# Side chains at the interface between a minibinder and GspB

The target is general secretion pathway protein GspB from the Azotobacter group, or possibly one domain of it. Its site consists of β-strands with exposed backbone and hydrophobic side chains, bordered by a short helix and charged loops.

Target sequence: MLGFHELPDELRRSLPPLSLAGFSYADDAHLRMAVINDRILRQGDQAGPGVVLERIAGDGVVLNYRGYRFRPR

Starting binder, 89 residues: MSKEAKLFAIAIQLLKFLEESLGKEVKKIYEKIKKKRKKGKIESAEEALKFIKNILEELIEEIPDNKEASKIYKSLLKLVKVLLRLLKQ

Here is the predicted structure of the unmutated complex.
């Protein structure tokens, strides 16, 4: 899993804007949520064009863009 | 959209998320708290976030610490505090 700055340059340049205001973890995945770009999203939701909120863990979120898993800034 | 308007929209979504996440047992407690605390129109992001904060604080007091629900409300409370801080920047 990559940090944001570890993404290939082409992918970083093509990423839509992403702003993570925070998240809330729960053992039941259906009760996890994150606030991205002023919207409440659950695991599996799209955070932007081609960007999926893949996982909400206790210590952060994991996004998936075009098959690359990464942490937001 | 202004920072105020964005945070107000997030607060409304957060309240809806909280209401949808309630178990049957907790819902009765929640409705009692909501009724007690609602005193008029909520017209600002700060009012909305403080309303949610107060509800979460009371839910945490009423529910045993060993329940998963208590952990969820503590986690949401941390998020609400972050959002209130963002509003004040």
């Amino acid at each position: 899993m990559l940090g944001f700055h570890e993404l290939p340059d082409e992918l970083r340049r093509s990423l839509p804007p992403l702003s993570l205001a925070g998240f809330s973890y729960a053992d039941d995945a259906h009760l996890r949520m994150a606030v991205i770009n002023d919207r409440i999203l659950r695991q599996g939701d799209q955070a932007g064009p081609g960007v999926v909120l893949e996982r909400i863990a206790g210590d952060g979120v994991v996004l998936n863009y075009r098959g690359y898993r990464f942490r937001p800034r | 959209m202004s920072k105020e308007a964005k945070l107000f929209a997030i607060a409304i979504q957060l309240l809806k998320f909280l209401e949808e996440s309630l178990g049957k047992e907790v819902k009765k407690i929640y409705e009692k708290i909501k009724k007690k605390r609602k005193k008029g129109k909520i017209e600002s992001a700060e009012e909305a976030l403080k309303f949610i904060k107060n509800i979460l604080e009371e839910l945490i007091e009423e529910i045993p610490d060993n329940k998963e629900a208590s952990k969820i409300y503590k986690s949401l409370l941390k998020l609400v505090k972050v959002l209130l801080r963002l509003l004040k920047q």

Binder helix 1 lies across target Asp38, Ile40 and Arg42, while helix 3 follows target Gly22 to Asp27. Both reach target Leu31 and Met33. All structures here are predictions, and all outcomes are calculated from their interfaces rather than measured. Each mutant is made from the best design so far and compared with it.

## Helix 3 and the target strand

Leu79→Asn is strongly disfavored by the calculation. The leucine rests against target Gly22 and Met33, whereas the mutant cannot be placed reliably. Lost hydrophobic contact may matter in this background.

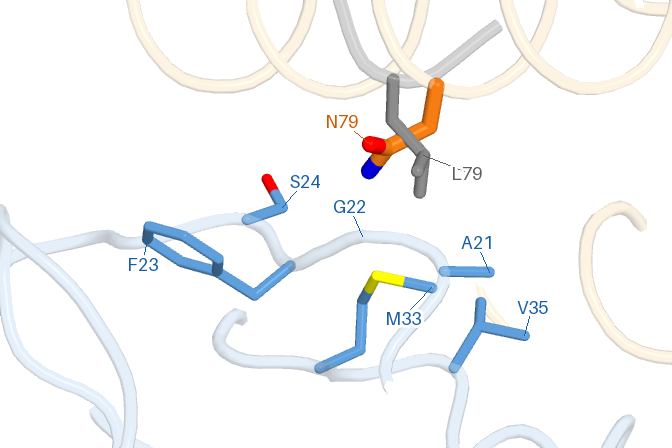
Leu79→Asn near target Gly22, Phe23 and Met33, with the old side chain gray, the new one orange and target residues blue. Each close-up shows one of several predicted models, with close polar atoms joined by dashes; the discussion ignores those that don't recur across predictions.

With Glu68→Tyr, predicted binding is weaker. Despite their like charges, the glutamate touches target Asp27 and hydrogen-bonds to its backbone. Tyrosine meets target Leu31 instead, the binder shifts, and its Glu20 loses a salt bridge to target Arg42. These losses may outweigh any relief from repulsion.

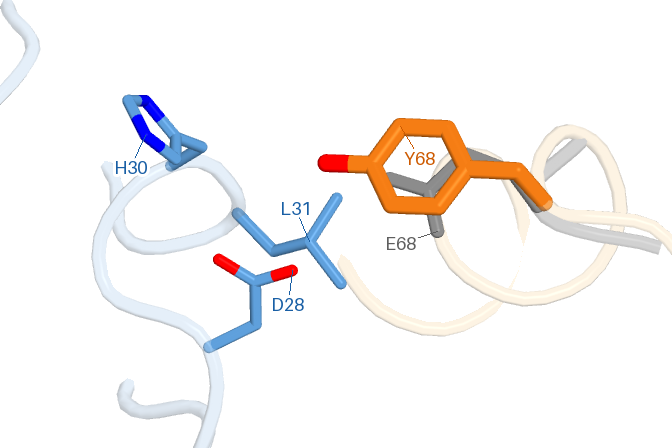
Glu68→Tyr near target Asp28, His30 and Leu31, with the old binder laid onto the new pose.

Combining Gln13→Asn, Lys71→Tyr, Leu79→Phe and Leu86→Arg gives a mutant far inferior by the score. Beforehand, Gln13 and Leu79 sit in the interface, Leu86 grazes target Ala21, and Lys71 has no consistent partner. No dependable pose emerges, and no single substitution can be blamed.

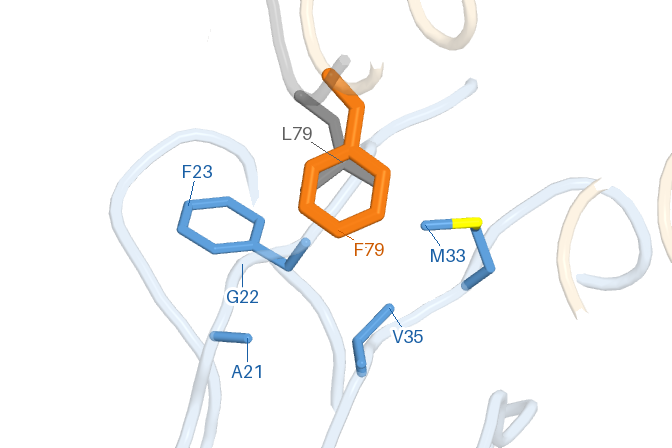
Leu79→Phe near target Gly22, Met33 and Val35.

## Helix 1 and the amino terminus

Gln13→Ile makes predicted binding much weaker. Glutamine hydrogen-bonds to the backbone of target Asp38 and Ile40. An isoleucine side chain cannot do so, which may explain why this mutant's placement is uncertain.

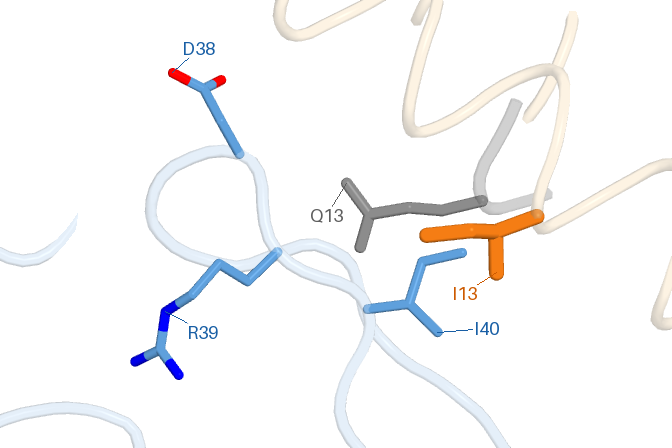
Gln13→Ile beside target Asp38, Arg39 and Ile40.

The calculation heavily disfavors Glu20→Leu. Leucine removes the charge that pairs with target Arg42, and no trustworthy pose is found. A hydrocarbon side chain is probably a poor neighbor for this arginine.

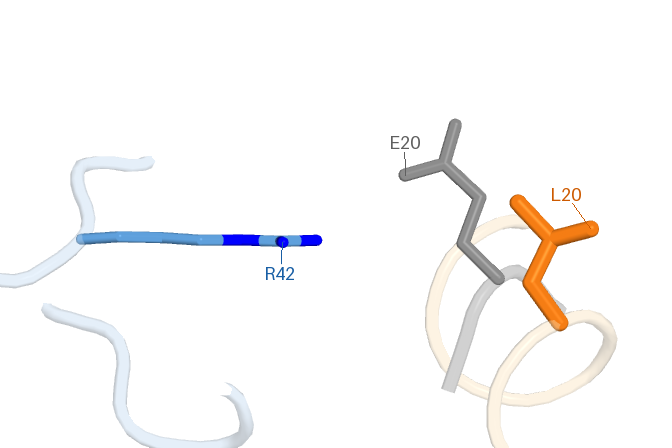
Glu20→Leu beside target Arg42.

With Lys6→His, the modelled interface deteriorates. Both residues touch target Asp38, but a hydrogen bond replaces the lysine's salt bridge. Histidine is mostly neutral, so positive charge appears useful here.

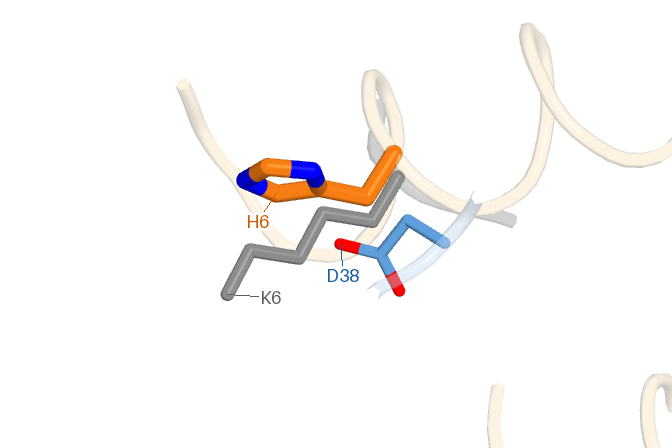
Lys6→His beside target Asp38.

Met1→Pro is favored by the calculation and is carried forward. Neither residue at the binder's amino terminus makes lasting contact with GspB, so the contacts do not explain the gain.

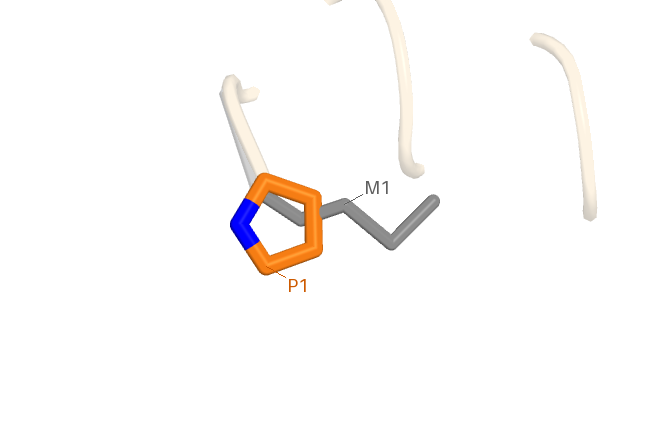
Met1→Pro, with no target residue close enough to draw.

Phe17→Tyr is far inferior by the score. Phenylalanine nestles among target Leu31, Met33, Ile40 and Arg42. Tyrosine adds a hydrogen bond to Arg42 but leaves Leu31 and Ile40, and binder Gln13 loses its bond to the Ile40 backbone. Accommodating the hydroxyl seems to cost more than it returns.

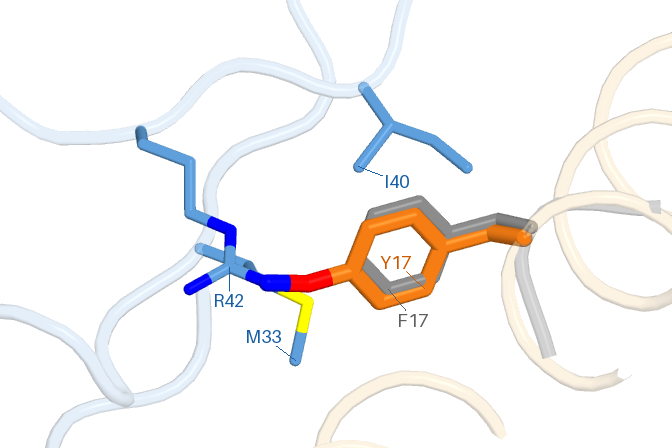
Phe17→Tyr near target Met33, Ile40 and Arg42, with the old binder laid onto the new pose.

Lys6→Arg makes predicted binding stronger, and it is kept. In the best design so far, the lysine touches target Asp38 without its original salt bridge. Arginine restores the bridge, perhaps because its long reach and broad guanidinium group engage the carboxylate more readily.

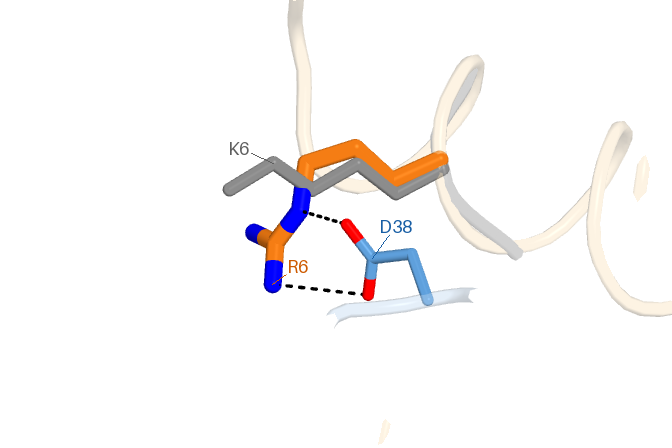
Lys6→Arg beside target Asp38.

## Both contact helices and the loop before helix 3

Leu79→Asn, now alongside Pro1 and Arg6, is again strongly disfavored by the calculation. Asparagine keeps contact with target Met33 and hydrogen-bonds to the Phe23 backbone, but leaves Gly22. Binder Ser75 also loses its bond to the target Tyr25 backbone. In this background, the exchange apparently does not pay.

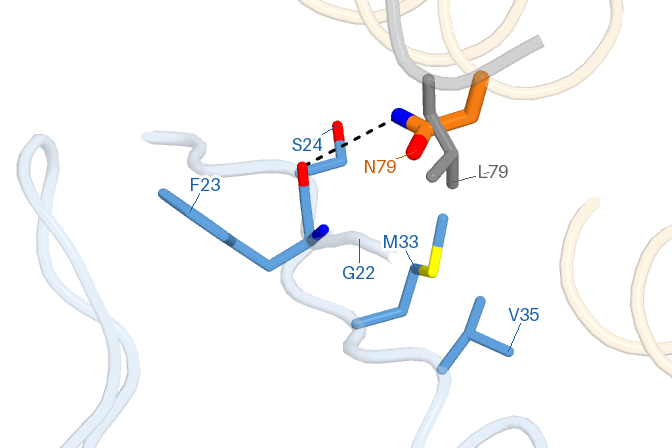
Leu79→Asn near target Gly22, Phe23 and Met33.

With Ile63→Tyr, the modelled interface improves, and this mutant becomes the best design so far. Neither residue at this loop position steadily touches GspB, so the effect is presumably indirect. Binder Ser21 gains a hydrogen bond to target Arg42, while binder Leu22 and Leu76 meet target Leu31 and Ser24, respectively. The losses include binder Glu20's salt bridge, suggesting that the bridge itself is not always needed.

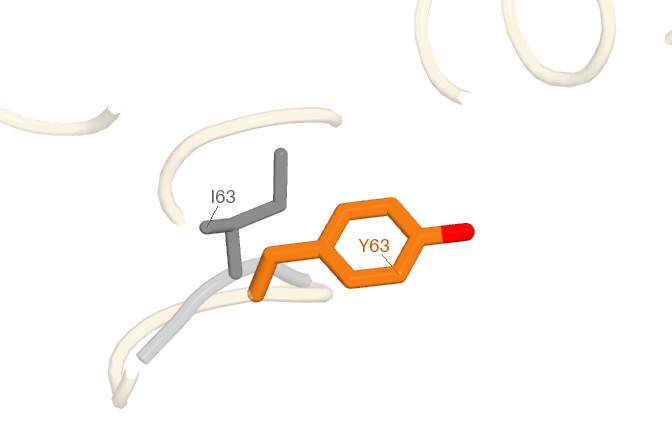
Ile63→Tyr, with no target residue close enough to draw.

Together, Arg6→Lys, Gln13→Met, Phe17→Val and Leu22→Phe make predicted binding far weaker. The binder adopts a different pose, with positions 6 and 22 disengaged. Met13 trades glutamine's backbone bonds for contact with target His30, Leu31 and Met33, and the smaller Val17 retains only Leu31. The individual effects cannot be separated.

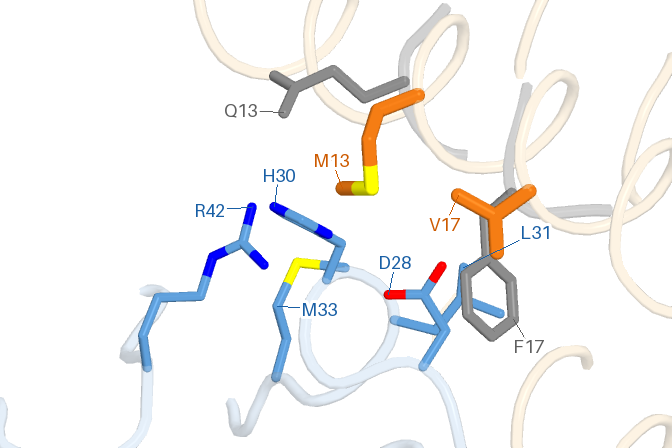
Gln13→Met and Phe17→Val near target His30, Leu31, Met33 and Arg42, with the old binder laid onto the new pose.

The mutant carrying Lys28→Pro, Ser70→Gln, Leu79→Asn and Leu86→Ile is superior by the score, and all four are retained. Binder positions 28 and 70 have no stable target partner before or after, and position 86 loses its faint contact with target Ala21. Asn79 again bonds to the target Phe23 backbone and touches Met33, giving up leucine's contacts with Gly22 and Val35, and the bond to Tyr25 is again lost.

Meanwhile, binder Phe17 gains contact with target Arg32 and Ile40, and binder Glu20 recovers its salt bridge. Since Leu79→Asn alone is strongly disfavored in earlier backgrounds, its effect probably depends on the surrounding sequence. The credit belongs to the combination.

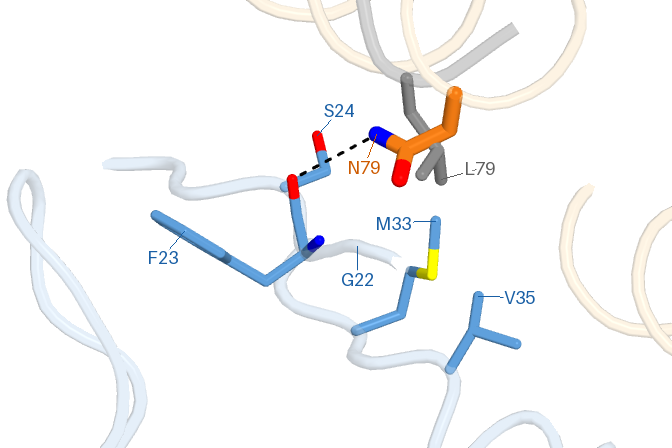
Leu79→Asn near target Phe23, Met33 and Val35.

With Asn79→Phe, the modelled interface deteriorates sharply. The ring lies against target Met33 and Val35 but cannot keep the hydrogen bond to Phe23, and binder Phe17 loses target Arg32 and Ile40. Leucine also lacks that bond yet serves in earlier designs, so the ring's bulk may be part of the problem.

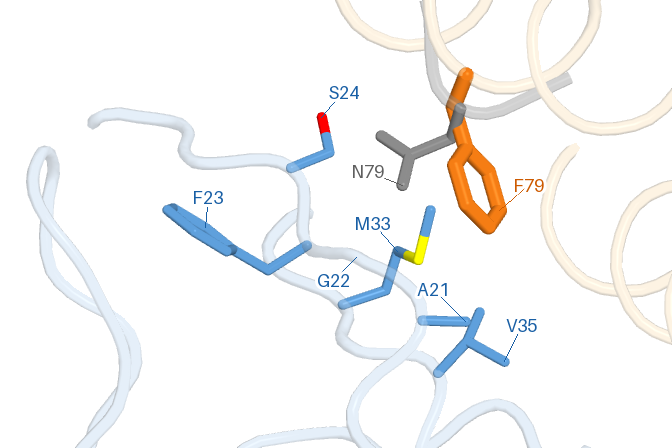
Asn79→Phe near target Phe23, Met33 and Val35.

Ser75→Ala is heavily disfavored by the calculation. Removing the hydroxyl removes a hydrogen bond to target Ser24, and alanine touches Leu31 instead. The pose shifts, and despite some new contacts, binder Arg6, Ile10 and Leu14 lose packing against target Asp38, Val35 and Ile40, respectively. This small polar residue may help keep the whole binder in register.

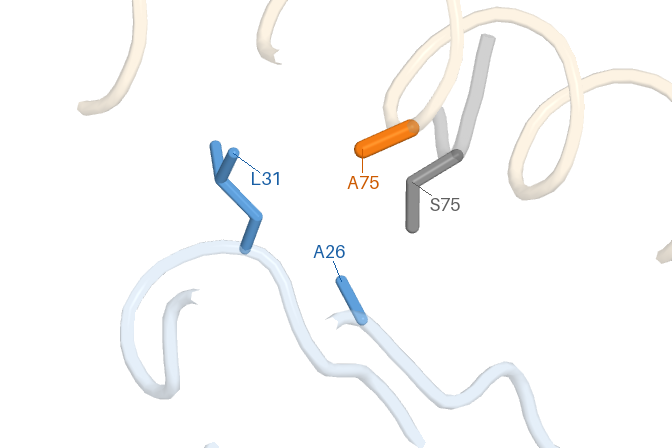
Ser75→Ala near target Ala26 and Leu31, with the old binder laid onto the new pose.

## Helix 2

Glu61→Lys leaves predicted binding about the same and is not kept. Neither side chain consistently reaches GspB, which probably explains why reversing the charge matters so little.

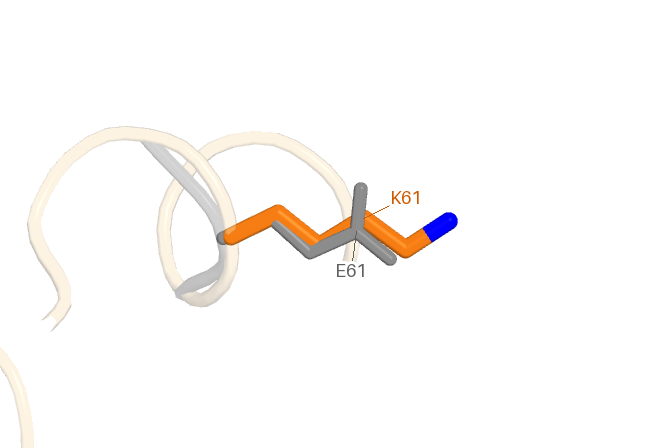
Glu61→Lys, with no target residue close enough to draw.

Ile60→Leu is roughly equivalent by the score and is not carried forward. It exchanges similar hydrophobic residues, neither in steady contact with the target.

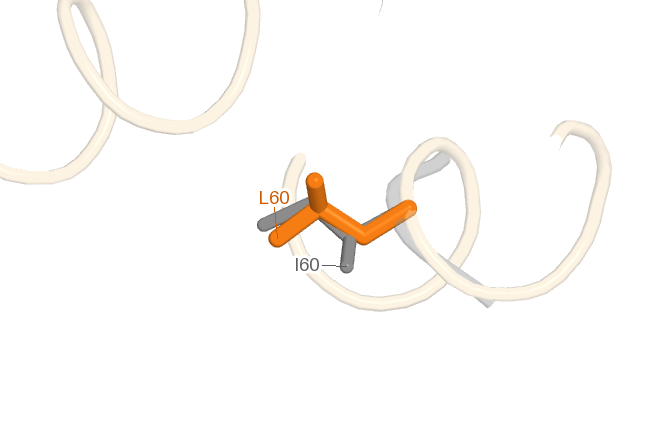
Ile60→Leu, with no target residue close enough to draw.

## The whole interface

The best design overall carries Met1→Pro, Lys6→Arg, Lys28→Pro, Ile63→Tyr, Ser70→Gln, Leu79→Asn and Leu86→Ile. Its interface is confidently modelled, and its predicted binding is far stronger than that of the starting design.

Final binder: PSKEARLFAIAIQLLKFLEESLGKEVKPIYEKIKKKRKKGKIESAEEALKFIKNILEELIEEYPDNKEAQKIYKSLLKNVKVLLRILKQ

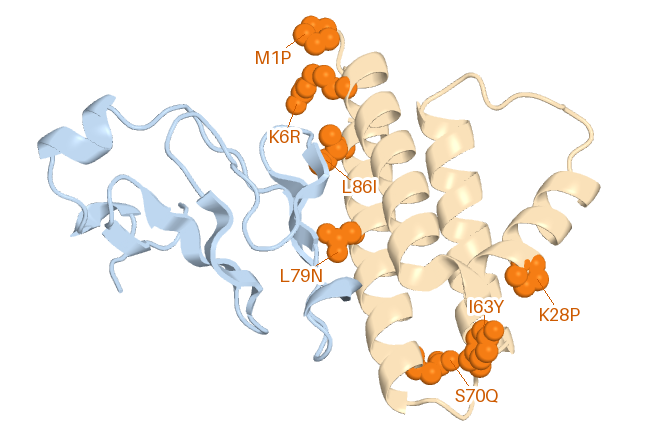
The final complex, with the target pale blue, the binder pale orange and side chains that differ from the start as orange spheres.

On binder helix 1, the predictions favor a positive residue at position 6, preferably arginine, facing target Asp38. They favor glutamine at 13 to bond with the target backbone, phenylalanine at 17 to cover target Leu31, Met33 and Ile40, and glutamate over leucine at 20, beside target Arg42. Binder Ile10, Leu14 and Leu22 add hydrophobic contact and Ser21 adds hydrogen bonds, though none is tested alone.

On helix 3, the predictions favor serine at 75 to bond with target Ser24, and glutamate over tyrosine at 68, with Ile72 and Leu76 supplying packing nearby. Position 79 suits a medium-sized side chain against target Met33: leucine in the earlier backgrounds, with asparagine favored only as part of a combination. Positions away from the interface, such as 1 and 63, can also matter.

The calculations argue against stripping the polar groups from binder positions 13, 20 and 75, adding a hydroxyl at 17, or placing a bulky ring at 79. A new hydrogen bond to this target is best judged together with the contacts it displaces.